# Editing a nanobody against an acyl carrier protein

The starting design was a 118-residue nanobody for which modelling found no dependable placement on its target, an acyl carrier protein from Tissierellales. All structures and effects on binding described here were computed rather than measured, and they may be mistaken.

Target sequence: MDKKEIVQSLKKIFSKYFNIDEEFKEENFDKALTGFFSFDYSDLVYLYILIEEIFNITIDGRQLREYRFNTVNGIVKVVMESMPI

Starting nanobody: QVQLQESGGGLVQAGGSLRLSCAASGSTISNYLVGWYRQAPGKEREFVAAIYRDVLIFYADSVKGRFTISRDNAKNTVYLQMNSLKPEDTAVYYCAVDVGRRGAKRYWGQGTQVTVSS

Predicted structure:
Amino acid sequence: MDKKEIVQSLKKIFSKYFNIDEEFKEENFDKALTGFFSFDYSDLVYLYILIEEIFNITIDGRQLREYRFNTVNGIVKVVMESMPI
Amino acid sequence: QVQLQESGGGLVQAGGSLRLSCAASGSTISNYLVGWYRQAPGKEREFVAAIYRDVLIFYADSVKGRFTISRDNAKNTVYLQMNSLKPEDTAVYYCAVDVGRRGAKRYWGQGTQVTVSS
């Protein structure tokens, strides 16, 4: 699964589960989910669960300690790094 | 039905350190999101840090690099190590546990006062 496919899947998740549509665009992909996108940390946990289920991956906790999971671009990188070979 | 008790607050000079504890009883919190929040007088309660199991750790920008959240599941306790404290860190600090999906049920502790003198 390439980066463009991951972004399209995230767009659907943000739209369906978080009601975020027009704000989901490339200029905002380095902005904090807990800032610009107004996520609380329960939303981030829910997003984490959805991502593991939808992408069928297990995310290594060490990747999350660098708080990469708080931007769309960070999530894309975490998903790509967590995919099986 | 979770009960939370914070401890470790107090008065400290700027640049000092404190360690807050959030001890839970009534239910095990190891599989729930546990967070620290703070409220200064006249301000809204704001997020400080949160931990979900040993996987997700989050910090507010204002505390990154200074505060460390951790947990001891054997003691059913979450900690907040606060270093390099500043006067703007002065607040009542609350822990909270989110149970259920998307934090549908949140339990709060009573809070502990942290006062940082200049």
């Amino acid at each position: 699964m390439d980066k463009k496919e991951i972004v399209q899947s995230l767009k659907k998740i943000f739209s369906k589960y978080f009601n975020i549509d027009e704000e989901f665009k490339e200029e905002n992909f380095d902005k904090a989910l807990t800032g610009f996108f107004s996520f609380d940390y329960s939303d981030l946990v829910y997003l984490y669960i959805l991502i593991e289920e939808i992408f069928n991956i297990t995310i290594d906790g060490r990747q999350l300690r660098e708080y990469r999971f708080n931007t769309v671009n960070g999530i894309v990188k975490v998903v790509m790094e967590s995919m099986p070979i | 039905q979770v009960q939370l008790q914070e401890s470790g607050g107090g008065l400290v000079q700027a640049g000092g350190s404190l360690r807050l504890s959030c001890a839970a009883s009534g239910s095990t919190i190891s599989n729930y999101l546990v967070g620290w929040y703070r409220q200064a007088p006249g301000k809204e309660r704001e997020f400080v840090a949160a931990i979900y199991r040993d996987v997700l750790i989050f910090y507010a920008d204002s505390v990154k690099g200074r505060f460390t959240i951790s947990r001891d599941n054997a003691k059913n306790t979450v900690y907040l190590q606060m270093n390099s404290l500043k006067p703007e860190d002065t607040a009542v600090y609350y822990c909270a546990v989110d149970v259920g999906r998307r934090g549908a049920k949140r339990y709060w502790g009573q809070g502990t006062q942290v006062t940082v003198s200049s």

Residues are numbered sequentially along each chain, with no antibody numbering scheme. Each variant was built on the baseline, the best design up to that point, and compared with it. Edits always refer to the nanobody.

## The CDR2 and CDR3 loops

The first variant combined A50W in CDR2 with R102I in CDR3 and gave a predicted loss. It added an aromatic ring and removed a positive charge, but neither version had a reliable pose, so contacts could not explain the result.

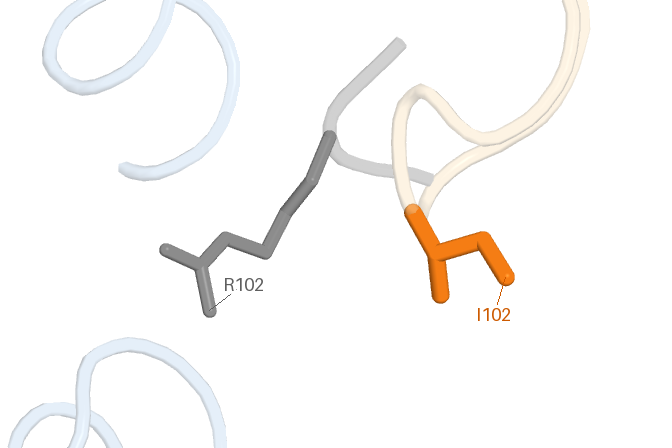
R102I is shown with the old binder laid onto the new pose and no target residue near enough to draw; in close-ups, old side chains are gray, new ones orange and target residues blue. Throughout, dashed lines are the polar contacts of just the one model drawn; the text counts only contacts that most of the models share.

V55L with R102A left predicted binding about the same. Slightly lengthening an aliphatic side chain in CDR2 while trimming the CDR3 arginine did not settle the nanobody onto the target.

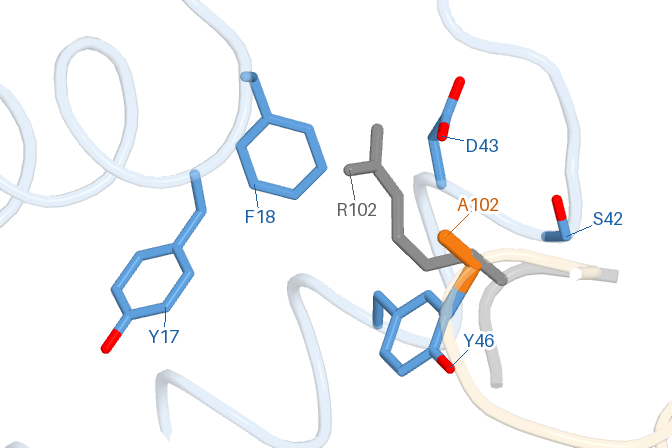
R102A is shown with target residues Y17, F18, S42, D43 and Y46.

F58I in CDR2 and R106L in CDR3 were together expected to hurt. An aromatic ring and a charge gave way to aliphatic groups, but with the placement still uncertain, the loss had no structural explanation.

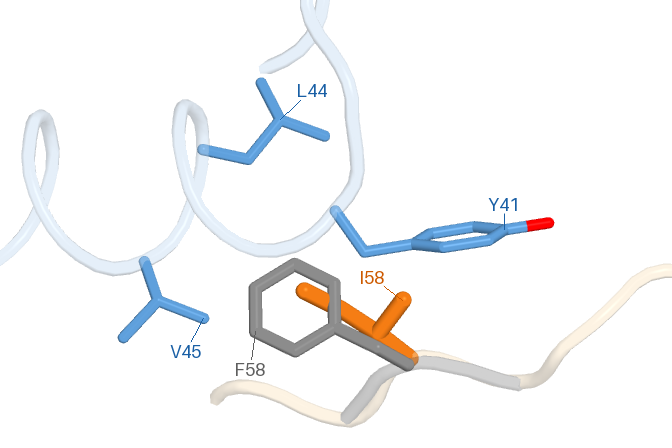
F58I is shown with target Y41, L44 and V45, the old binder laid onto the new pose.

R53G and D54T, which removed neighboring opposite charges from CDR2, made little predicted difference. No pose emerged, and the starting design remained the baseline.

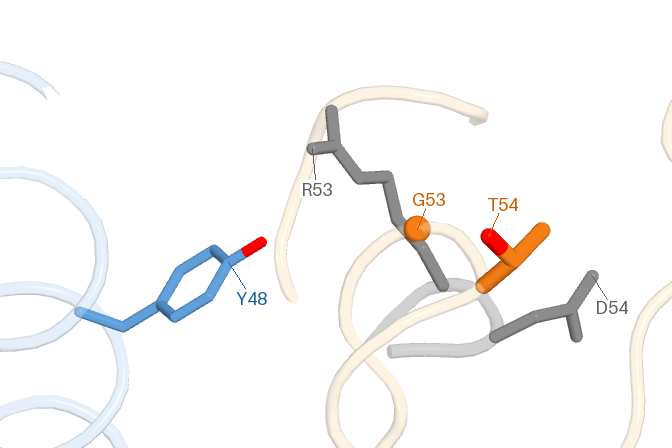
R53G and D54T are shown with target Y48.

## The middle of CDR2

V55W with L56W produced a predicted gain, and the nanobody now took a well-defined position. Its W55 lay against target Y48, G61 and L64, while W56 covered target L44, V45, Y48 and L64. Broad indole rings probably buried this largely nonpolar helical surface better than valine and leucine could, though the contribution of each was not separated. Both edits entered the baseline.

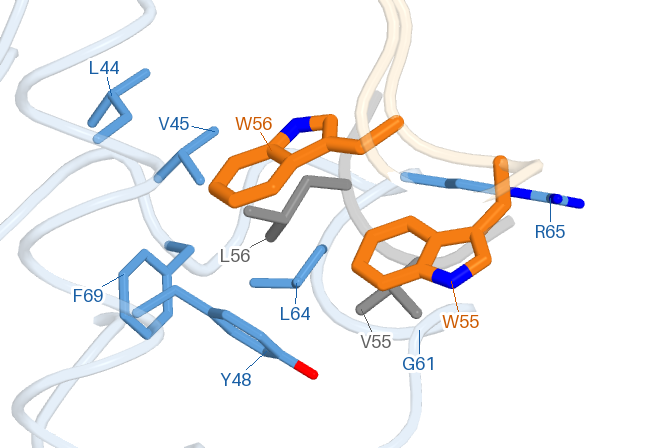
L56W and V55W are shown with target L44, V45, Y48, G61, L64, R65 and F69.

A variant carrying Y52I and W56V was expected to be a much weaker binder. The nanobody's Y52 had rested on target V45, Y48 and I49, next to the patch under W56. With both rings gone, the pose became uncertain again, suggesting that hydrophobicity alone was not enough and that size or shape also mattered.

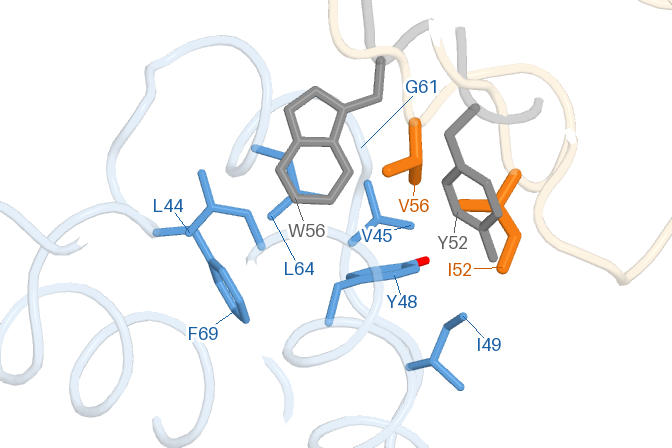
W56V and Y52I are shown with target L44, V45, Y48, I49, G61, L64 and F69.

Y52F, paired with R101K in CDR3, was expected to help. F52 touched the same target residues as the tyrosine, V45, Y48 and I49, so the hydroxyl appeared dispensable. K101 kept the arginine's salt bridge to target E53 but gave up its contact with target Y46. These contacts did not clearly account for the improvement, and both edits were carried forward.

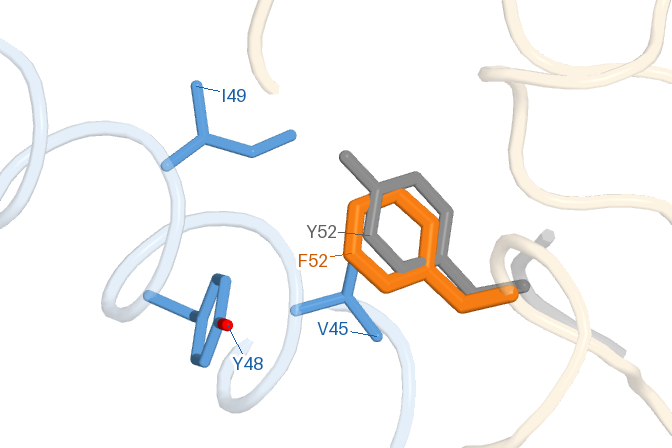
Y52F is shown with target V45, Y48 and I49.

Combining F52I with F58I brought a large predicted loss. In the baseline, the nanobody's F58 sat against target Y41 and V45, and F52 met V45 as well. The isoleucine variant could not be placed reliably, perhaps because branched side chains could not replace flat rings along this helix.

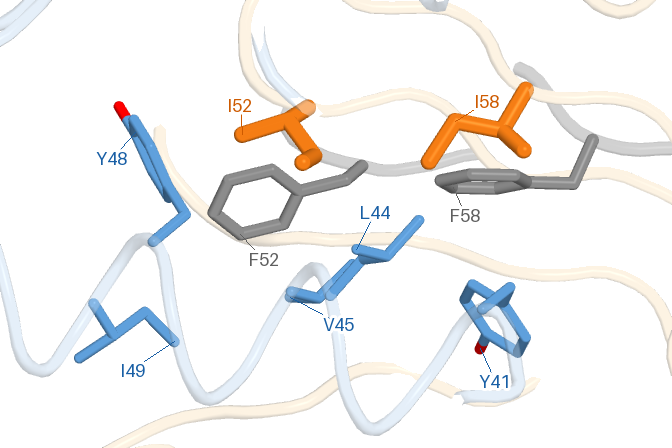
F58I and F52I are shown with target Y41, L44, V45, Y48 and I49.

## CDR2 position 55 and the CDR3 charges

W55V and K101R, both returns to starting residues, were expected to hurt badly. W55 had spanned target Y48, G61 and R62, whereas valine reached Y48 and L64. R101 held the salt bridge to target E53 and regained contact with target Y46. The smaller surface at position 55 was a plausible cause, although the arginine may have shared the blame.

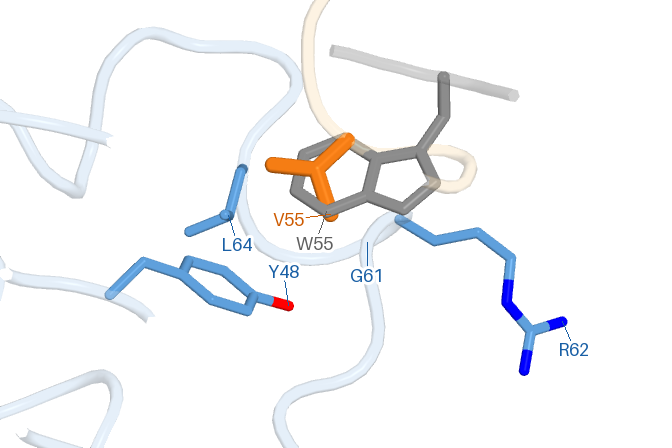
W55V is shown with target Y48, G61, R62 and L64.

W55Y with R102M gave a predicted loss. Y55 hydrogen-bonded to target Y48 and still touched target G61 and R62. The nanobody's R102 had hydrogen-bonded to the backbone of target Y17 and leaned on target Y46; methionine offered only nonpolar contact, with target Y17, Y46 and L50. The new interactions apparently did not repay those given up.

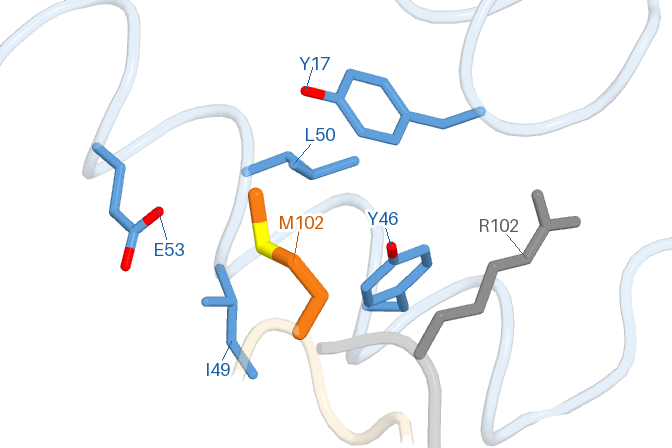
R102M is shown with target Y17, Y46, I49, L50 and E53, the old binder laid onto the new pose.

When W55Y was paired with R102K instead, the variant was also expected to be a weaker binder. Y55 again hydrogen-bonded to target Y48 and touched G61, but missed R62. K102 stayed against target Y46, with a backbone hydrogen bond to it, and lost the link to target Y17. Keeping the charge was therefore no rescue. The shared tyrosine may have caused both losses, but both variants also lacked R102.

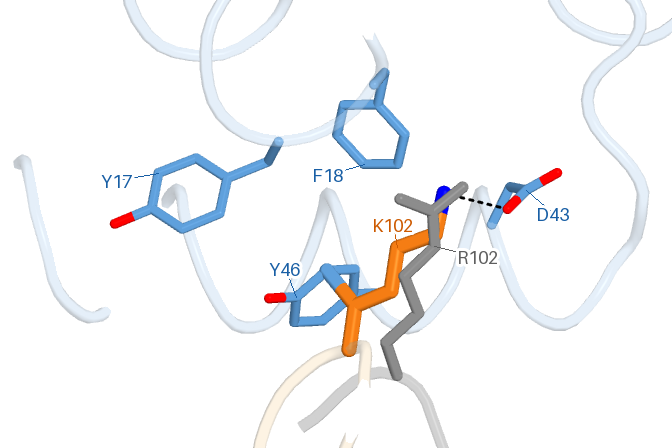
R102K is shown with target Y17, F18, D43 and Y46.

## Around CDR2 positions 56 and 58

L33W in CDR1, together with W56V, led to a large predicted loss. The nanobody's L33 had fitted against target Y41, S42 and V45, and W56 against target L44, V45, Y48 and F69. The variant had no trustworthy pose. W33 may have been too bulky, but W56V had already accompanied a similar collapse and could have been sufficient.

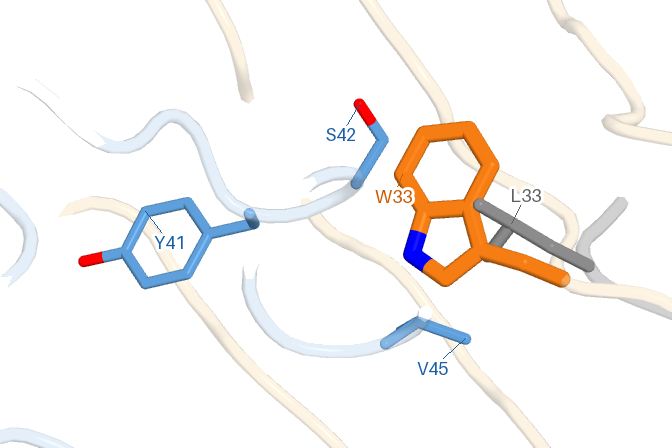
L33W is shown with target Y41, S42 and V45.

F58P with R102H was expected to be a far weaker binder, and it too lost its defined position. Proline removed the ring that met target Y41 and V45 and may have distorted the backbone. Histidine, shorter than arginine and mostly neutral, was unlikely to reproduce the contacts with target Y17 and Y46.

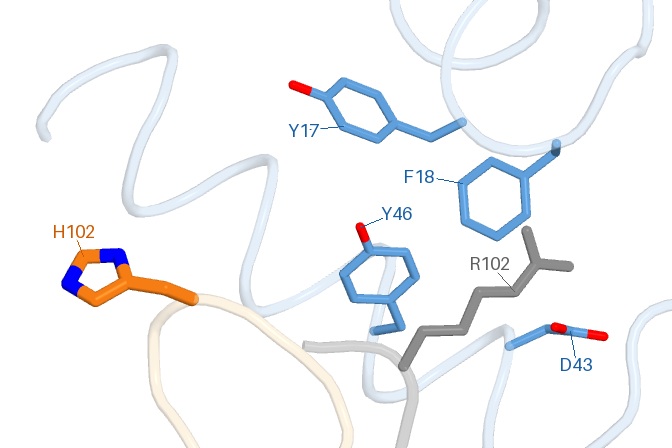
R102H is shown with target Y17, F18, D43 and Y46, the variant laid onto the earlier design's pose.

The pair W56F and K101H was expected to hurt. F56 stayed on target L44, V45 and Y48 but touched L64 in place of F69. H101 lay against target Y46 without the salt bridge to target E53. Nearby, the nanobody's R53 gained contact and a hydrogen bond with target Y48, and W55 shifted from target R62 to L64. The smaller ring, the missing charge pair or both probably outweighed these additions.

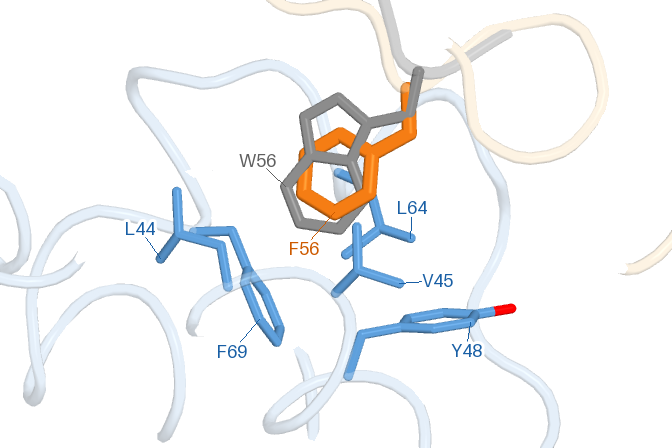
W56F is shown with target L44, V45, Y48, L64 and F69.

## CDR2 position 58 and CDR3 position 104

F58W with A104R yielded a large predicted gain. W58 presented a wider ring to the same target residues, Y41 and V45. Where alanine had made no lasting contact, R104 formed a salt bridge with target D43, hydrogen-bonded to the backbone of target S42 and lay along target Y46. The nanobody's K101 also gained contact with target I49, and its G103 a backbone hydrogen bond to target Y46. Arginine's reach and charge seemed well matched to this acidic, aromatic spot, although the credit could not be divided between the edits. Both joined the baseline.

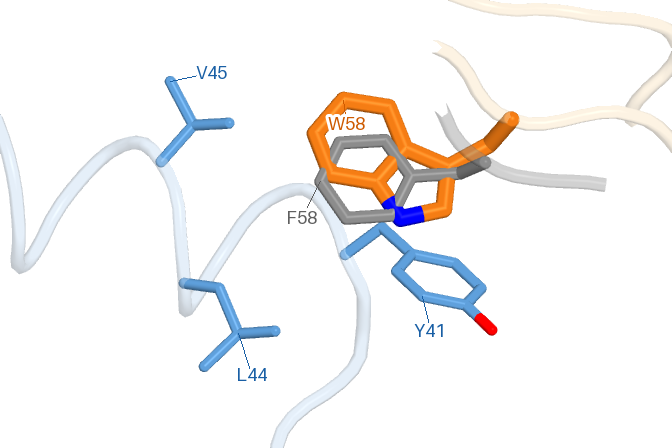
F58W is shown with target Y41, L44 and V45.

W58A and R104Y together caused a large predicted loss, and the pose was no longer reliable. Alanine could scarcely cover target Y41 and V45, while tyrosine had no positive charge to offer target D43. Either change could have undermined the interface.

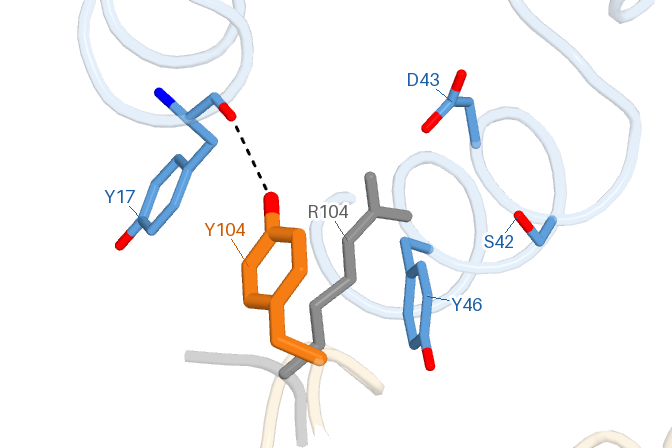
R104Y is shown with target Y17, S42, D43 and Y46.

## What the target wants

The best design carried Y52F, V55W, L56W, F58W, R101K and A104R. It had a confidently modelled interface and was expected to be a much stronger binder than the start.

Best design: QVQLQESGGGLVQAGGSLRLSCAASGSTISNYLVGWYRQAPGKEREFVAAIFRDWWIWYADSVKGRFTISRDNAKNTVYLQMNSLKPEDTAVYYCAVDVGKRGRKRYWGQGTQVTVSS

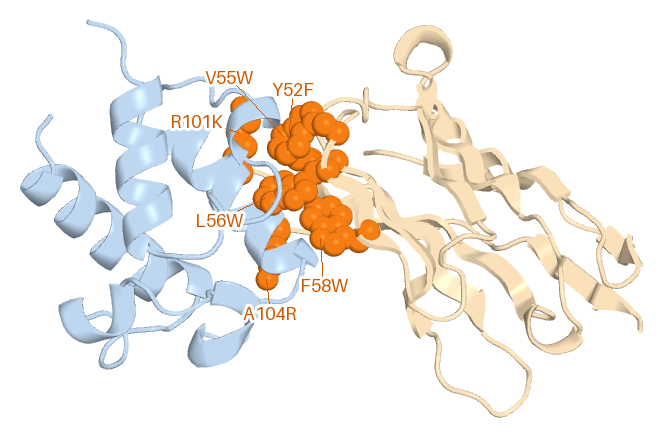
The whole final complex is shown with the target pale blue, the binder pale orange and the side chains that differ from the start as orange spheres.

The predictions favored large aromatic side chains in CDR2, spread over the target's helical face around V45 and Y48. The nanobody's F52 met target V45, Y48 and I49; W55 met Y48, G61 and L64; W56 met L44, V45, Y48 and F69; and W58 met Y41 and V45. L33 in CDR1 added contact with target S42 and V45.

Around that core, they favored long, positively charged side chains facing the target's acidic residues: K101 with target E53, R104 with target D43, and the original R53 with target E52. The nanobody's R102 rested on target Y17, and the backbone of G103 bonded to target Y46.

The changes to avoid were aliphatic residues or proline in place of the CDR2 rings, smaller rings at 55 or 56, and loss of charge at 101 or 104. Replacing R102 never accompanied a predicted gain either. Because every variant carried two edits, these preferences rest on patterns across variants and remain uncertain for any single position.